Editing a minibinder against the putative adenylyl cyclase CyaB

The binder covers a surface of Peptoniphilus CyaB where strands meet a helix and neighbouring loops, mixing aromatic and aliphatic side chains with polar ones.

Target sequence: MEREIEVKLLDINVEEFEDKIKKIGGKFVKEENQTNITINSTAHKIYKKKGYLRIRISESSDGEKKYFTFKENVSDFKARDNIEHTTEITSVDDLINILKCLGYDIYHTGYKNRKKYSYKKFVIDIDTWDKETYPKPYVEIEAPSMEDIYHLVDKLEIPRDHVSTMSIDELRKSLKK

Starting binder, 63 residues: DEPLTPEERRILERALRAAAERFRRRNNASDAEAEEFYQRNFDRLKTILEAALSLRTGRRRLR

In silico complex, binder last:
């Protein structure tokens, strides 16, 4: 069980952002290609605002890793405050079969590239989804506190109106017209 | 956290017994190694699923 406090930065130019983060001393960590399967249930419905189940297959220079997570959102006031329950798994197919038997019947798959940077106590991820999931890259900044996050945002000279506490599901819904 | 029902527990147990047997055969593992695989995966999955069940909004489970 781990706690995560983060915001998204929307409508960013990736190259310009990378230059800013490198200029202040941020360091590239790795690039991942992720398959993300979100899971819900008609019988055991969880509103996506409160949390979700996810299987993630991540491929990077560190090899392939597979994870099963329950992500719980505690608050989205000025930042997203999440609790994560994660375990590494060996077989995605076996897990999906188990979940189907337990009444987990709603699946959505998306593909995401992630470039990860570290800077002091910050984790910074530049995320780009497949076009069907979300059309624009965004940045996630994770830190020990909301105050730390907004201090970094100011340091990078990023306008406050680019900061979002929306989940990817909420962002996708905001695009529908 | 909300405990699994007896039925949900049986489903999880049955599926993981099958997975443990596949693990044993594919890895030429001992019976003890297969049992460890079973117990570890059962505990891990149970923990995550019970956390998720605590936040559901669907029909209440019958007790």

The binder's first helix lies along the target's helix bearing D94, I98 and L102. Its second crosses the target's strand residues F68, F70 and T87 and reaches the target's loop at H44. Nothing here is measured: every structure and every effect on binding comes from computation.

Each round edits the parent sequence, the best design so far. Residues belong to the binder unless identified as the target's.

Round 1. Problem: Is I11L/R22D/R44Q/G58K predicted to make the binder stickier? Solution: No, far less sticky, and no reliable pose emerges. In the parent, I11 touches the target's C101 and L102, and R22 forms a salt bridge with target D94. R22D would set acid against acid, a plausible cost, though any of the edits could contribute.

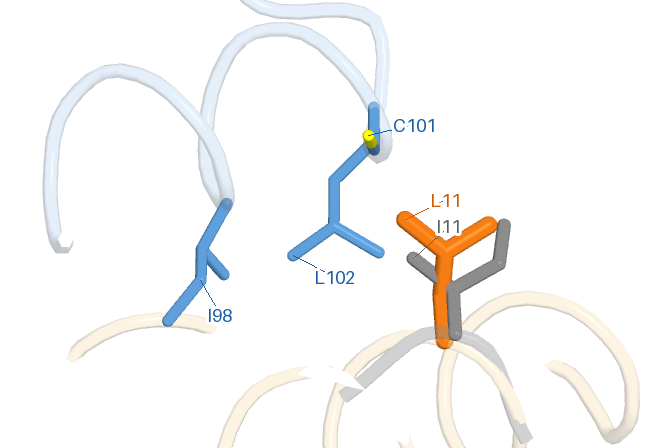
I11L overlaid on the parent's pose, with the old side chain gray, the new one orange and target I98, C101 and L102 blue. Throughout, dashed lines are the polar contacts of just the one model drawn; the text goes by what most predictions agree on, which may be fewer bonds.

Round 2. Problem: If the parent sequence acquires R22H/L53S, which way does predicted binding move? Solution: Sharply downward, leaving the placement uncertain. Histidine is shorter than arginine and mostly neutral, so it probably cannot keep the bridge to target D94. Serine offers little to replace leucine's contact with target H44.

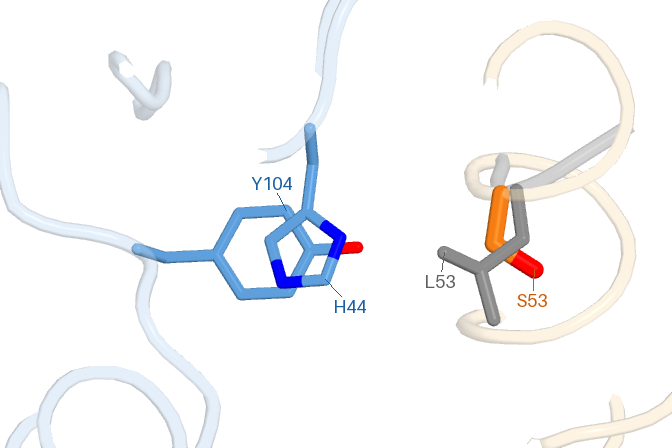
L53S near target H44 and Y104.

Round 3. Problem: What is the expected effect of A19R/I48T/L49I/A52I? Solution: Binding is expected to diminish greatly, and the model cannot settle on a pose. In the parent, I48 rests on target F68 and H85 through T87, while A52 meets target L53 and F70. Threonine adds polarity to this greasy region and isoleucine at 52 adds bulk; either may fit poorly.

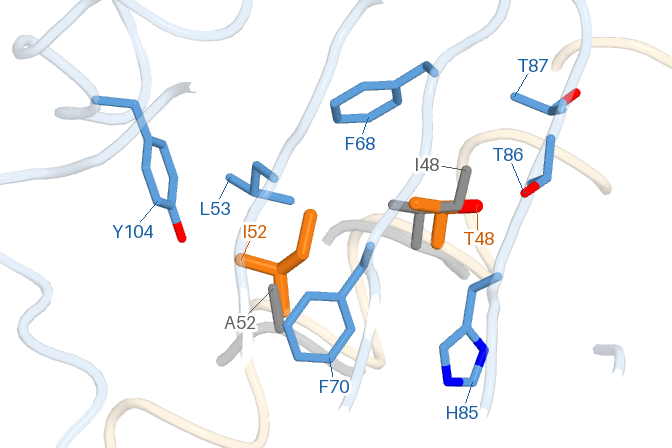
I48T and A52I among target L53, F68, F70 and T87.

Round 4. Problem: Is R44G/L55A predicted to make the binder stickier? Solution: Yes, stickier, and it becomes the parent sequence. G44 gives up most of arginine's contact with target T87, and A55 keeps target F70 while releasing E72. L49 gains target F68, although I11 loses target C101 and T57 its hydrogen bonds to target K45. Smaller side chains may let the second helix seat better.

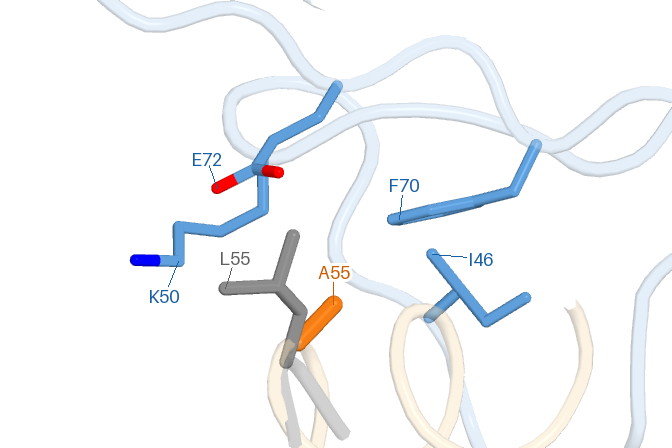
L55A beside target F70 and E72.

Round 5. Problem: Suppose the parent takes A15I/N41D: where does modelled binding go? Solution: Far downward. I15 keeps target I98 and adds N97, but L49 loses target Y104 and L53 loses target H44. The bulkier residue may wedge the helices off their seat, while D41 brings a negative charge near the target's acidic E88.

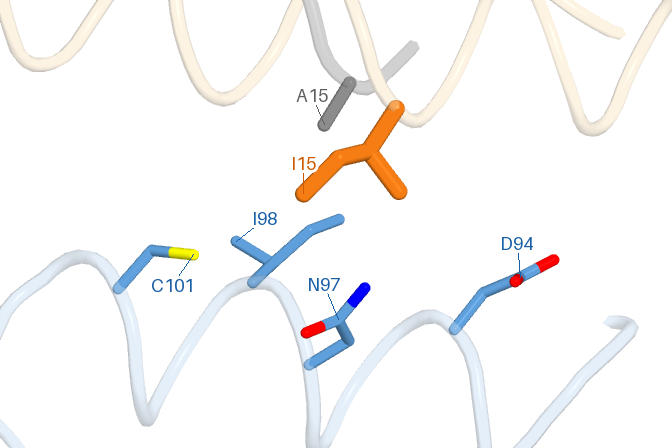
A15I near target N97 and I98.

Round 6. Problem: In short, what should we expect from I48L/A52M? Solution: A large predicted loss, with no dependable pose. The parent's I48 and A52 both contact target F70. Leucine moves the branch point and methionine is much longer than alanine, so this patch may demand a particular shape as well as hydrophobicity.

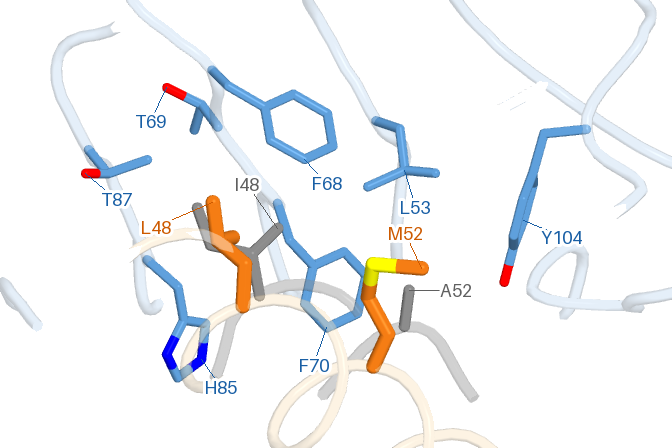
I48L and A52M beside target L53, F68 and F70.

Round 7. Problem: Does the model find the binder stickier with L12H/L45K? Solution: No, much less sticky, and it cannot place the binder securely. The parent's L12 only grazes target I98, whereas L45 nestles against target F68 and L95. Burying lysine's charge among those nonpolar groups seems the likelier problem.

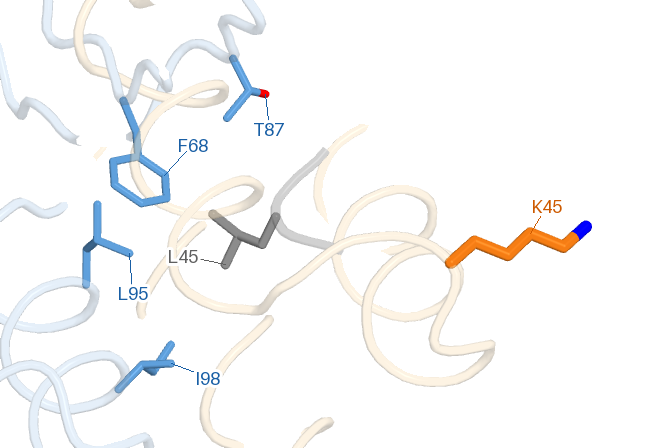
L45K overlaid on the parent's pose, near target F68 and L95.

Round 8. Problem: With A15E/L45E/L53F/R59A, which way does predicted binding move? Solution: Steeply downward, without a trustworthy pose. Glutamates replace residues that touch the target's I98, F68 and L95, none of which can offset a charge. Phenylalanine also enlarges the residue facing target H44, while R59 has no lasting contact to lose.

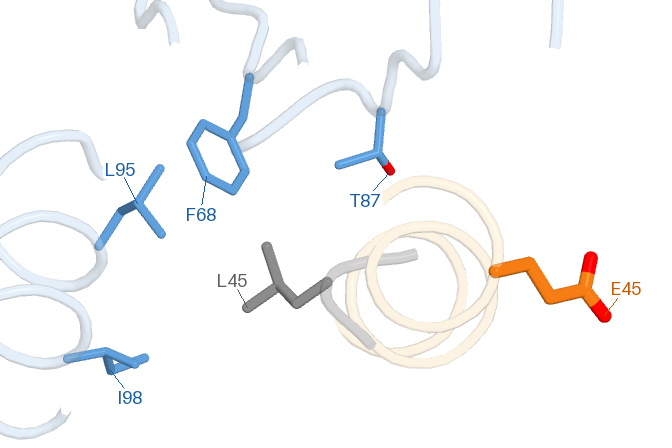
L45E overlaid on the parent's pose, near target F68 and L95.

Round 9. Problem: What is the expected effect of G44R/L45A? Solution: Binding is expected to diminish greatly, and the pose becomes uncertain. The starting design holds a pose with arginine at 44, so suspicion falls mainly on A45, probably too short to fill leucine's space against target F68 and L95.

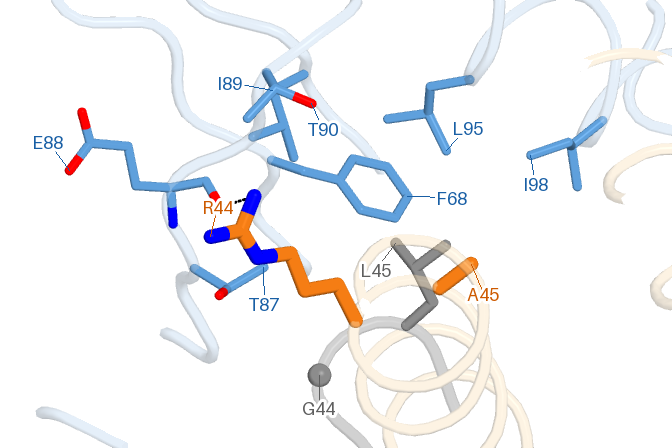
L45A and G44R near target F68, T87 and L95.

Round 10. Problem: Is A15V/L45H predicted to give a stickier binder? Solution: No, a far less sticky one with no convincing placement. Histidine offers bulk, but its polar ring seems a poor substitute for leucine against target F68 and L95. Valine may also crowd target I98, which alanine already touches.

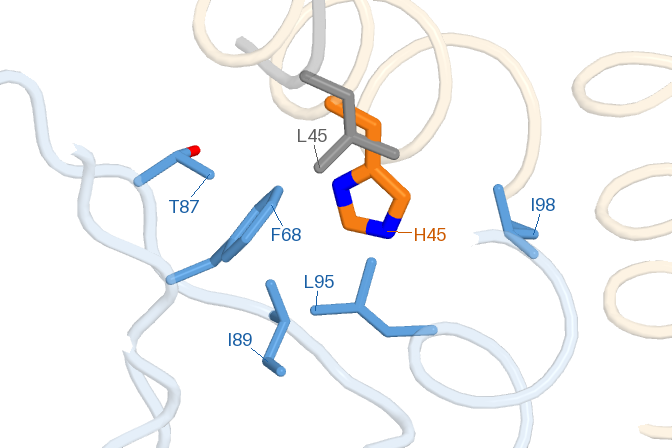
L45H beside target F68, I89 and L95.

Round 11. Problem: If the parent acquires G44Q/R56I, where does modelled binding go? Solution: Downward. Q44 gains a hydrogen bond to target T87, and I56 spreads over target H44, K45 and I46. However, arginine's hydrogen bond to target H44 disappears, as does L53's contact there, and these losses may outweigh the gains.

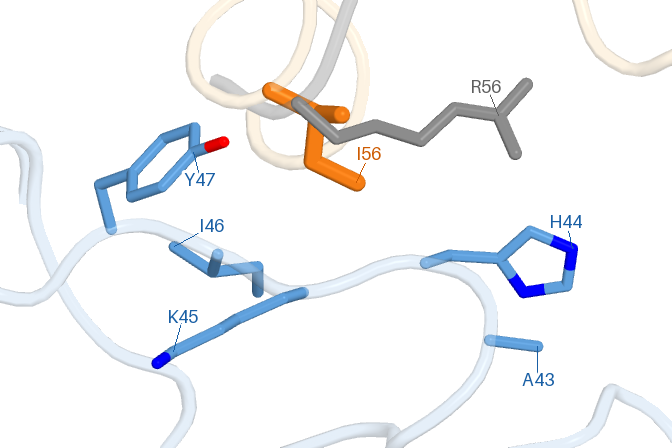
R56I against target H44, K45 and I46.

Round 12. Problem: Briefly, what is A55M/R56H expected to do? Solution: It is expected to weaken binding greatly. M55 reaches target E72 as well as F70, and H56 trades the hydrogen bond with target H44 for one with Y104. L49 loses target Y104 and L53 loses target H44, suggesting that the new side chains displace their neighbours.

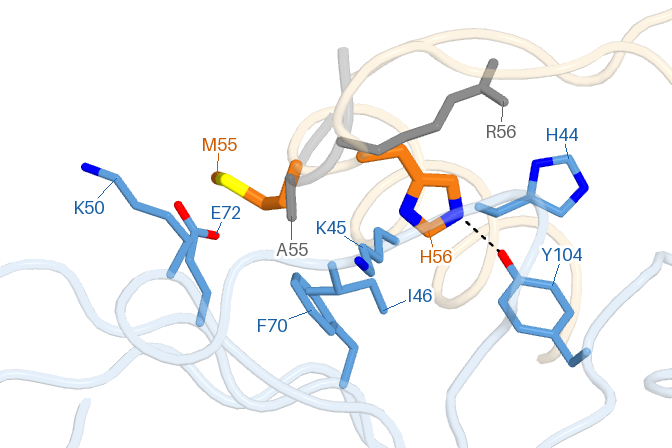
R56H and A55M near target H44, F70, E72 and Y104.

Round 13. Problem: Is E8Y/L16H predicted to make the binder stickier? Solution: No, about unchanged, so the parent stays. Y8 keeps target L102, adds H44 and hydrogen-bonds to target Y104, while H16 leans more firmly on target I98. The extra contacts bring no evident benefit, for reasons the structure leaves unclear.

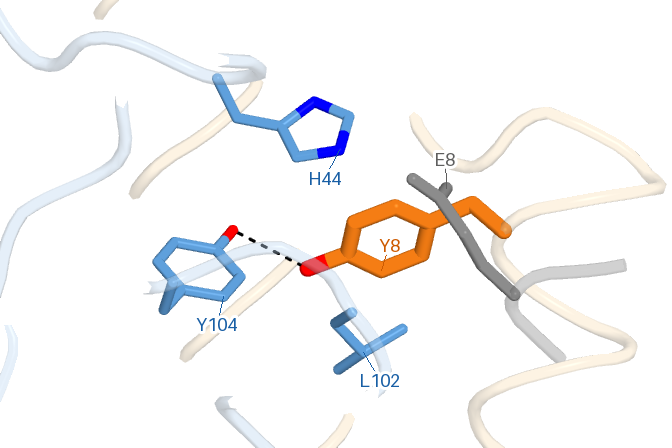
E8Y beside target H44, L102 and Y104.

Round 14. Problem: Given I11N/A15L, which way does predicted binding move? Solution: Far downward, and the binder shifts. Polar N11 loses isoleucine's hold on target L102, and L15 moves from target I98 to L102. R26 takes over R22's salt bridge with target D94. The first helix appears to slide, perhaps to accommodate the larger residue at 15.

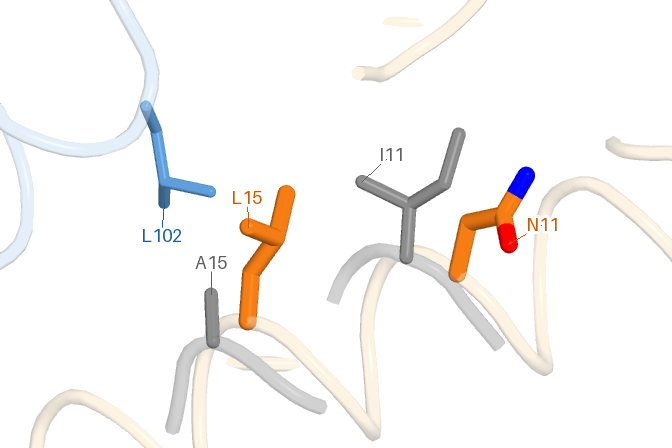
A15L and I11N near target L102, with the old binder overlaid on the new pose.

Round 15. Problem: What effect is expected from L12Q/L16E? Solution: Greatly diminished binding in the model, with no reliable pose. Both leucines merely brush target I98, so direct contacts explain little. They may instead shield the interface from water or support the binder's fold, jobs that polar replacements would do poorly.

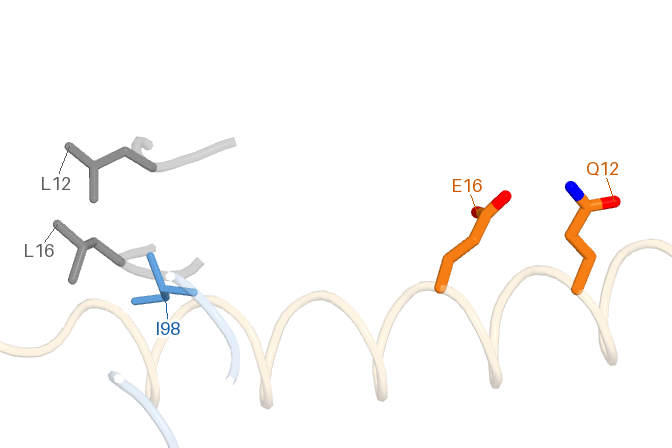
L12Q and L16E overlaid on the parent's pose, near target I98.

Round 16. Problem: Does A55L/R56F make the modelled binder stickier? Solution: No, much less sticky. L55 still touches target F70, and F56 contacts target H44, K45, I46 and Y104 but cannot reproduce arginine's hydrogen bond. That loss may matter, as may undoing the earlier trimming at 55.

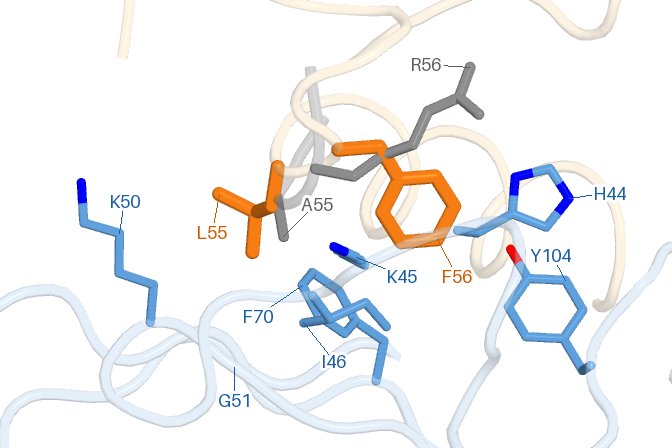
R56F and A55L near target H44, I46, F70 and Y104.

Round 17. Problem: Should the parent acquire E8Q/A15G, where does predicted binding go? Solution: Upward, and both edits carry forward. Q8 keeps target L102 while shedding a charge, and G15 hardly reaches target I98. Meanwhile I11, L16 and A19 gain contact with target C101, I98 and D94, respectively. Removing alanine's methyl group may let the helices lie closer.

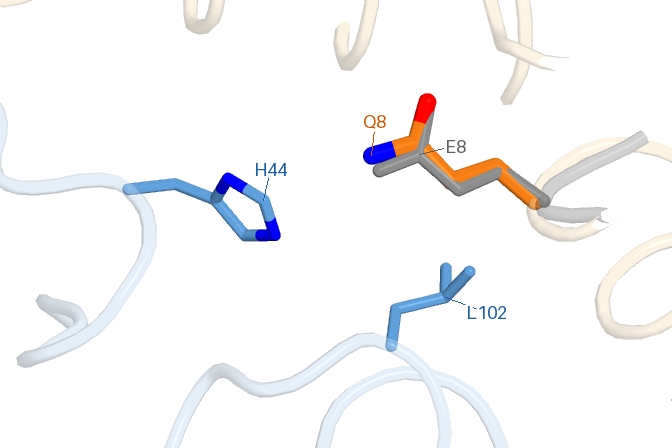
E8Q near target H44 and L102.

Round 18. Problem: What is the expected effect of D1S/F37V/L45I/I48V? Solution: Binding is expected to improve, making this the parent sequence. I45 retains target F68 and L95 and adds I89, while V48 keeps target F68 and F70 and trades H85 for T69. V37 stays on target T90, which gains contact with F23 and hydrogen bonds from N41. S1 stays clear of the target, and A51 loses target F70. The β-branched pair at 45 and 48 may fit more snugly, though no edit is isolated.

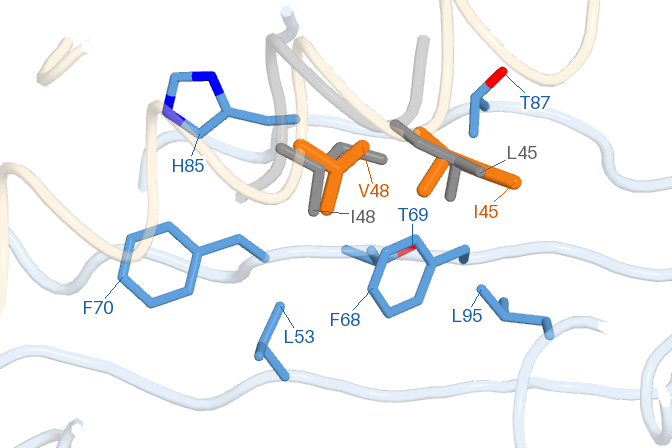
I48V and L45I against target F68, T69, F70 and L95.

Round 19. Problem: Is I11W/L49Q predicted to make the binder stickier? Solution: No, far less sticky. W11 keeps target C101 but loses L102, and L53 loses target H44. Q49 retains target F68 and Y104 and hydrogen-bonds to the latter, but this may not repay the cost of drawing an amide out of water between aromatic rings.

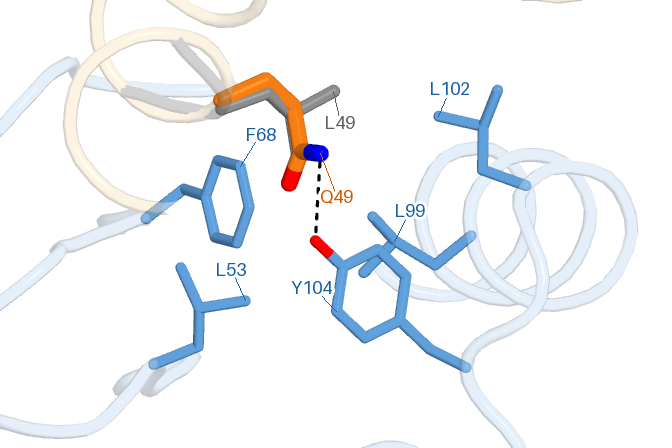
L49Q near target F68 and Y104.

The best design is that of round 18, carrying D1S/E8Q/A15G/F37V/R44G/L45I/I48V/L55A. It is predicted to bind far better than the start, with a confidently modelled interface.

Final binder: SEPLTPEQRRILERGLRAAAERFRRRNNASDAEAEEVYQRNFDGIKTVLEAALSARTGRRRLR

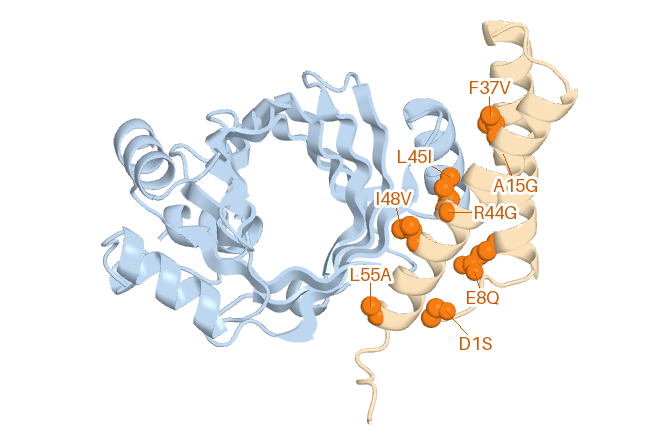
The final complex, with the target pale blue, the binder pale orange and side chains that differ from the start as orange spheres.

What does this target want? Because the edits come in groups, preferences at single positions are inferences. The predictions favor a compact hydrophobic core: isoleucine at 45 against target F68, I89 and L95, valine at 48 and alanine at 52 over target F70, and leucine at 49 by target Y104. Along the first helix, they favor I11 against target C101 and L102, with leucines at 12 and 16. They also favor small residues at 15, 44 and 55.

Around that core, the favored design keeps R22 paired with target D94, N41 hydrogen-bonded to target T90, and L53 and R56 beside target H44. The predictions argue against polar or charged residues in the core, alanine at 45, added bulk at 15, 52 or 55, and replacing either of those arginines.